Design review of a nanobody against FliS

The target is the flagellar export chaperone FliS from Vagococcus.

Target sequence: MTYNNKGNSAYVNNQILTASPKKLIEILYEAGIKHSKLAIFHLDQGNLQEINTQLIKVQDIVLELKYAVAPTPDSDVPDQLISLYDFMYNQLLLANTEKNKERVELVKKMLEELLETWLVL

Starting nanobody, numbered sequentially along its chain: EVQLVESGGGLVQPGGSLTLSCAASGSDFSSFDMAWYRQAPGKKRELVAGITPGSFSIYMDSVKGRFTISRDNAKNSVYLQMNSLRAEDTAVYYCAAIENVGDRAYEYWGQGTLVTVSS

Modelled complex:
């Protein structure tokens, strides 16, 4: 398969659209980190509209990660992971209300650690 | 509606241990995120450790391996076991609870308990 131009876009788009579940979760972690960084930047600049926009994007990503957790009847790891995403979501809600950079930095660090773990599985 | 009362602070030598307790009153303790924060003189209040309703624990790097957060939902209590204490751990320690109501989060605070680590 070749990724090069619009002549192959249906095949290329089909590969992008069918990215493995592991790759899809990786993309979500990377996007969450990206938008957390943008939120931190705008918090430093005082750009309230962009802060809200970026934090909502991180919230949506955390929800998608939460709903992507597969149940495993013989393990409490899925429930623990769901609980961790809920914690992150609550931190983002408080961060947006308070315009609190430290809460966003915490969530960004948690996403970075989750990505590191995810990449070695 | 949620009241948090910390206890267990005091004076302790470097390398010593201390257990902080936080008693919660009000409904629905088992559904809250619980956390310990601290504020050293002249510094911002910072997260120390958090614990989810499912008892998943979160620690800042400065306390990992030394501090343990736990909760007892039957007693509406959260605890912070602090071991290998250092002078840098001197602070007022605050218990916090996070309640999610609809699409909003609310945070409740205790009054704080002083921990002094002095050689």

All structures and binding outcomes here are computed predictions, with no measurements behind them.

The first candidate makes the change D103F in CDR3. In terms of predicted binding, it leaves the nanobody far inferior to the working design, here the starting sequence. Binder D103 only grazes target L93, and with phenylalanine there the complex has no reliable pose. So slight a contact does not explain so large a loss, and the change is dropped.

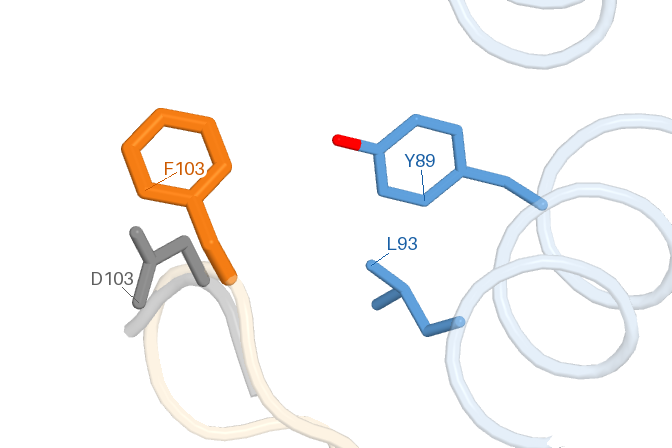
D103F laid onto the working design's pose near target Y89 and L93, with the old side chain gray, the new one orange and the target's residues blue. Throughout, dashed lines are the polar contacts of just the one model drawn; the text follows the consensus of the predictions, so the two can differ.

The next candidate pairs T52H with P53Y in CDR2. Its predicted binding outlook is strongly negative. Binder T52 hydrogen-bonds to target S83 and rests against S83 and F87, while binder P53 just brushes S83. The variant cannot be placed with confidence. Histidine may fit poorly where the small threonine sits, but the pair does not separate the two effects, and neither change is kept.

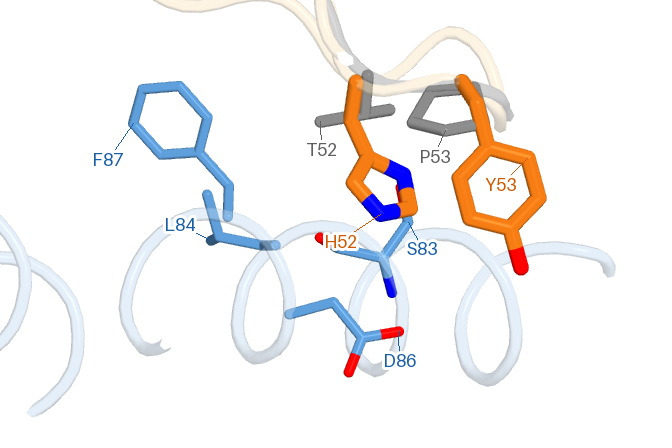
T52H and P53Y overlaid on the working design's pose beside target S83, L84, D86 and F87.

With I58Q in CDR2 and I98Y in CDR3, the binder's modelled hold on the target loosens sharply. Binder I58 lies against target L84 and F87, and binder I98 against target N90 and L94. No dependable pose remains once they are replaced. A polar amide on a hydrophobic patch could be the cause, as could crowding by the tyrosine. Both isoleucines stay.

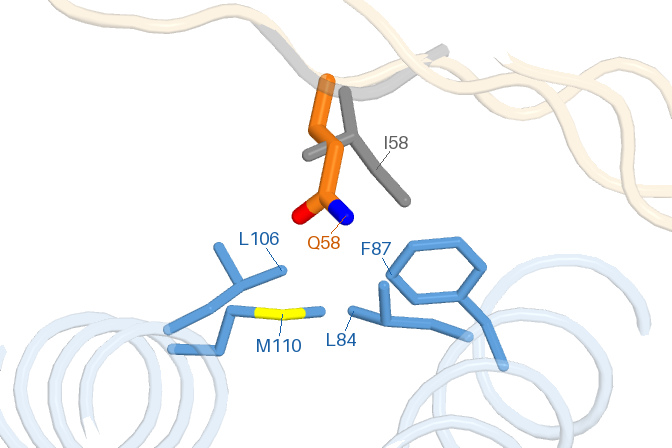
I58Q overlaid near target L84, F87, L106 and M110.

In the variant carrying T52V and F56L, both in CDR2, the bond with the target is predicted to be much weaker than in the working design. Valine resembles threonine in shape but lacks a hydroxyl to offer target S83, and leucine removes the ring that binder F56 sets against target L84. Either loss could explain why the variant has no clear binding mode, and both changes are discarded.

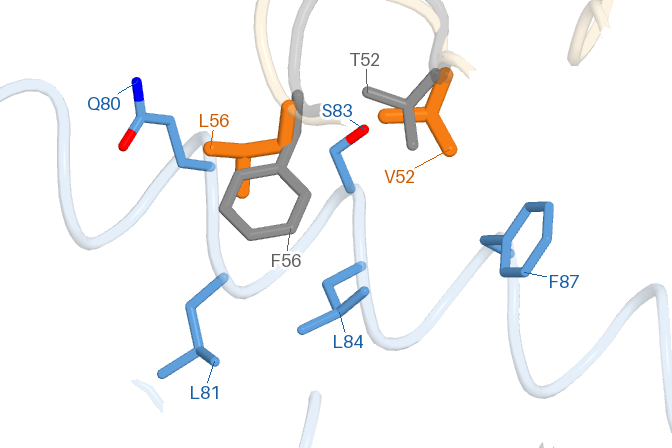
F56L and T52V overlaid beside target Q80, L81, S83, L84 and F87.

Summed up in a word, the prediction for F56L with A105R is worse, and by a wide margin. The ring against target L84 goes again, and binder A105, a small CDR3 residue tucked against target L93 and L94, becomes long and charged. Arginine seems a poor match for those leucines, though there is no trustworthy pose to confirm it. The working design stands.

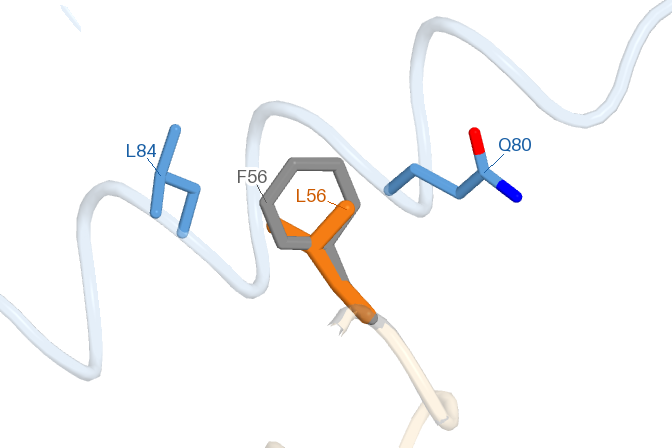
F56L overlaid next to target Q80 and L84.

For binding the target, D33H in CDR1 together with D103L is expected to make the nanobody far inferior to the working design. Binder D33 sits against target F87 and hydrogen-bonds to target N90, whereas binder D103 hardly reaches target L93. The new side chains cannot be located reliably. Position 33 has more contact to lose, but either change may be responsible, and neither is retained.

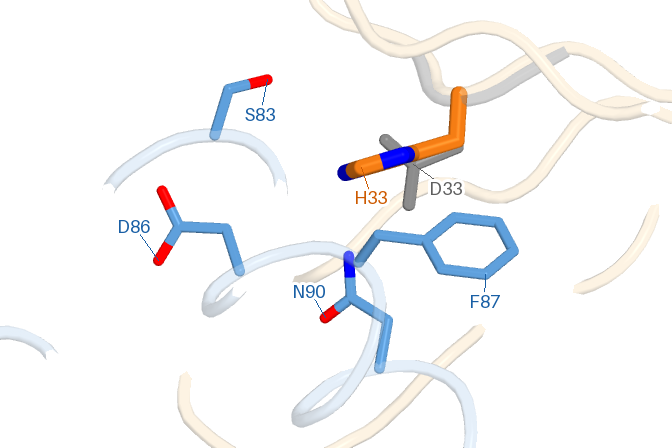
D33H overlaid among target S83, D86, F87 and N90.

For F56Q with I58A, the computed binding outlook is heavily negative. Between them, binder F56 and I58 cover target L84 and F87. Glutamine makes one position polar and alanine shortens the other, which probably strips much of the hydrophobic cover from this patch. No convincing complex emerges, and the pair is set aside.

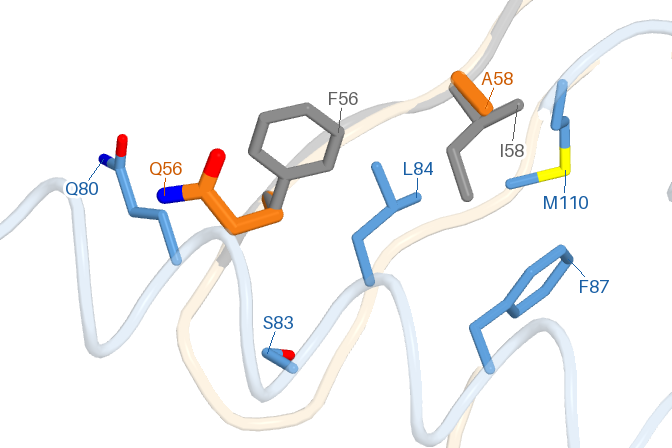
F56Q and I58A overlaid near target Q80, S83, L84, F87 and M110.

With N100I and D103V in CDR3, the predicted grip on the target slackens greatly. Binder N100 hydrogen-bonds to target N90, which an isoleucine side chain cannot do, and valine puts a branched hydrophobic group at the marginal contact with target L93. The pose becomes uncertain, so blaming the lost hydrogen bond is only an inference. Neither change goes forward.

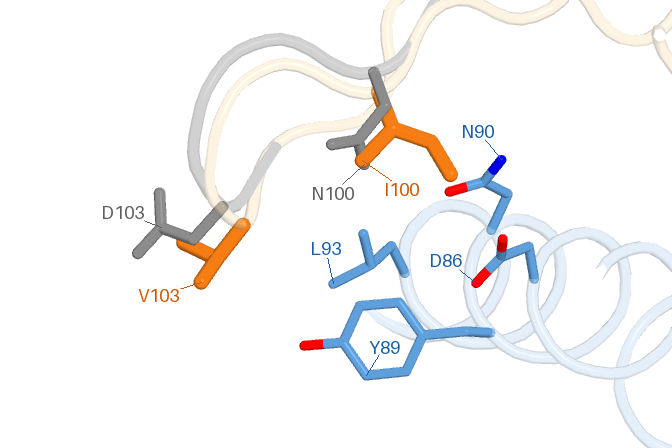
N100I and D103V overlaid beside target D86, Y89, N90 and L93.

In the candidate combining I58R and E107Q, modelled binding is far weaker than in the working design. Arginine brings a charge to the hydrophobic surface of target L84 and F87. Binder E107, in CDR3, leans on target L94 and forms a salt bridge with target R103, which neutral glutamine cannot preserve. Either could account for the lack of a settled pose, and the pair is rejected.

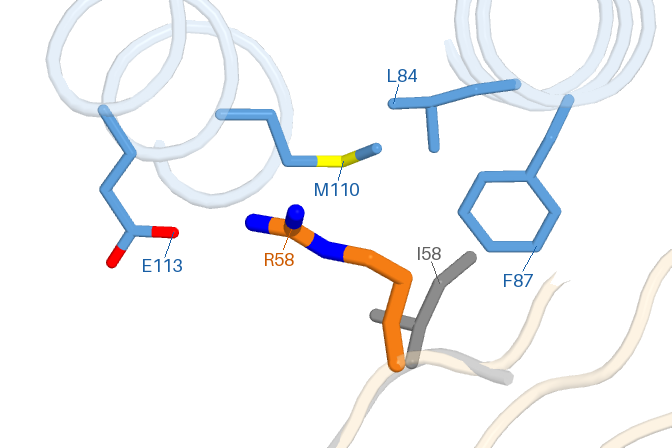
I58R overlaid near target L84, F87, M110 and E113.

Put briefly, the prediction for F56R alone is much worse. The binder gives up an aromatic ring against target L84 for a flexible, charged side chain, and it no longer docks with confidence. Because the change stands alone, it points directly at position 56, probably at its hydrophobic contact. F56 stays.

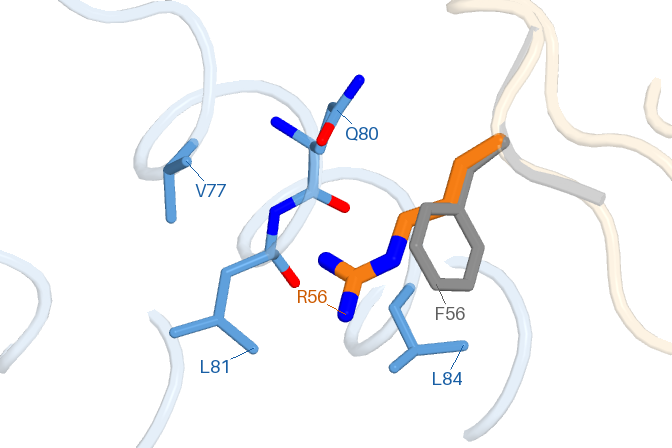
F56R overlaid beside target V77, Q80, L81 and L84.

In terms of computed binding, E107H makes the binder far inferior to the working design. Binder E107 lies near the like charge of target E98, so replacing it might relieve some repulsion, yet the variant has no credible pose. The salt bridge to target R103 and the fit against target L94 presumably outweigh that relief. The glutamate is retained.

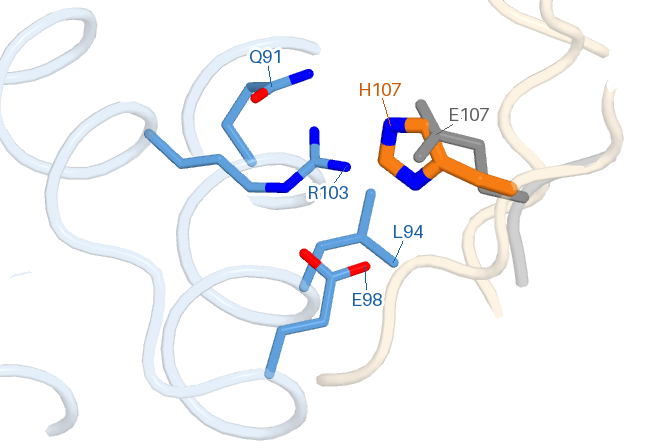
E107H overlaid among target Q91, L94, E98 and R103.

The predicted binding outlook for R104Y, in CDR3, is deeply negative. Binder R104 makes only glancing contact with target L93, and the tyrosine variant cannot be positioned reliably. The contacts do not explain this result. The arginine remains.

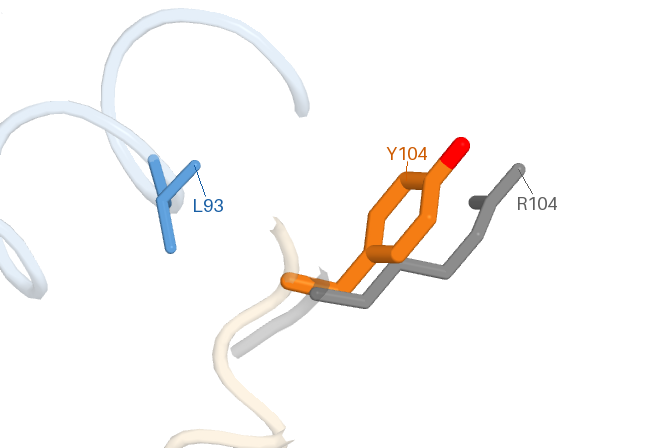
R104Y overlaid near target L93.

With F56T and A105I, the binder's hold is expected to loosen greatly. Threonine offers target L84 much less surface than phenylalanine does, and isoleucine, though hydrophobic, may be too bulky for the space alanine occupies against target L93 and L94. No firm pose is available to tell these explanations apart, and the starting sequence remains the working design.

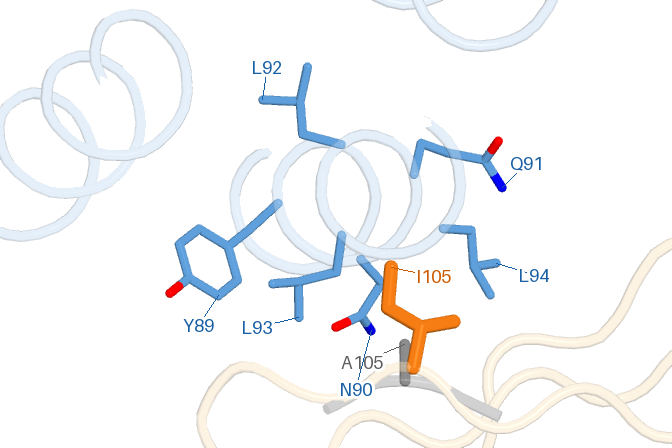
A105I overlaid beside target Y89, N90, Q91, L92, L93 and L94.

In the variant with I58F and D103G, the bond with the target is predicted to be far stronger than in the working design. Where binder I58 met target L84 and F87, F58 meets F87 and M110, aromatic and sulfur-bearing neighbours that generally suit a phenyl ring. Binder G103 grazes target L93 just as the aspartate did. Elsewhere, the backbone of binder G54 gains a hydrogen bond to target S83, and binder Y37 loses its hydrogen bond to target R103. The new packing is a plausible cause, but glycine could also help CDR3 settle, so neither change takes the credit alone. Both enter the working design.

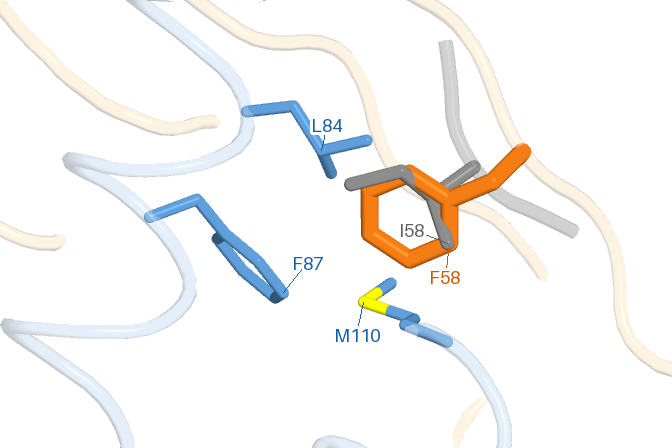
I58F beside target L84, F87 and M110.

In a word, the prediction for S55Y with S57T, both in CDR2, is better. Binder S55 skims target Q80, and Y55 skims Q80 and S83. Binder position 57 has no lasting contact with the target as either serine or threonine. These faint contacts do not account for the gain or show which change provides it. Both are carried forward.

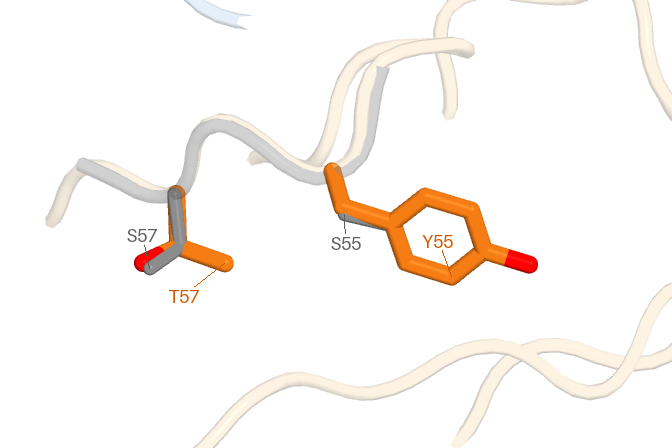
S55Y and S57T, with no target residue close enough to be drawn.

In terms of predicted binding, P53Y alone makes the binder superior to the working design. Binder P53 has no consistent target contact in this background, whereas Y53 lies against target S83 and D86 and hydrogen-bonds to D86. Tyrosine offers both a broad ring and a hydrogen-bond donor for a carboxylate, which appears to outweigh the loss of the hydrogen bond from binder D33 to target N90. The change is kept. Its earlier poor showing alongside T52H casts suspicion on the histidine, although the surrounding sequence also differs between those candidates.

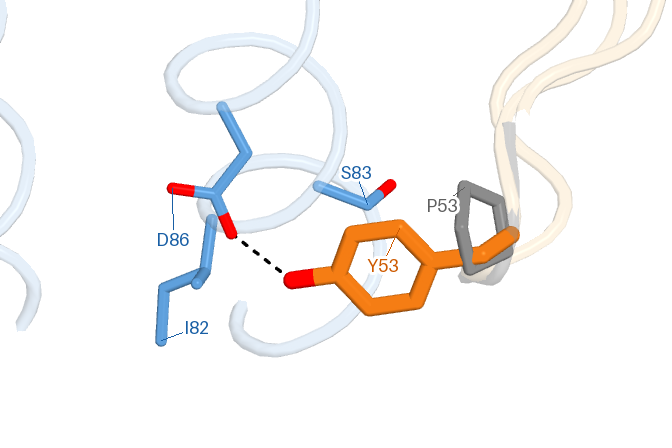
P53Y beside target I82, S83 and D86.

The best design overall carries P53Y, S55Y, S57T, I58F and D103G. It is predicted to bind far better than the starting sequence, and its interface is modelled with confidence.

Final sequence: EVQLVESGGGLVQPGGSLTLSCAASGSDFSSFDMAWYRQAPGKKRELVAGITYGYFTFYMDSVKGRFTISRDNAKNSVYLQMNSLRAEDTAVYYCAAIENVGGRAYEYWGQGTLVTVSS

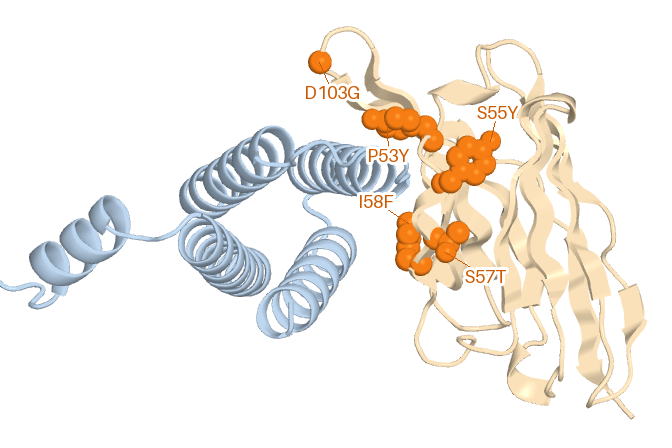
The whole final complex, with the target pale blue, the binder pale orange and the side chains that differ from the start as orange spheres.

Against FliS, the predictions favor a CDR2 rich in aromatic side chains. Binder F56 covers target Q80 and L84, binder F58 meets target F87 and M110, and binder Y53 combines packing with a hydrogen bond to target D86. Small residues sit among these rings, with binder T52 and the backbone of G54 hydrogen-bonding to target S83. Single changes support Y53 and F56, while F58, G103, Y55 and T57 are supported only as members of pairs.

In CDR3, the favored arrangement has binder I98 and the compact A105 on the target patch formed by N90, L93 and L94, a polar N100 bonded to target N90, and an acidic E107 paired with target R103. Binder D33 rests on target F87. The framework adds L47 against target L106 and salt bridges from K44 to target E102 and from D61 to target K109, though no candidate tests these framework positions.

The predictions argue against arginine at binder position 56, histidine at 107, phenylalanine at 103 and tyrosine at 104. The last two show that a residue with little target contact is not necessarily free to change. With less certainty, because the evidence comes from paired changes, they also disfavor smaller or polar side chains at 56 and 58, larger ones at 98 and 105, aliphatic ones at 103, and replacing D33, T52 or N100.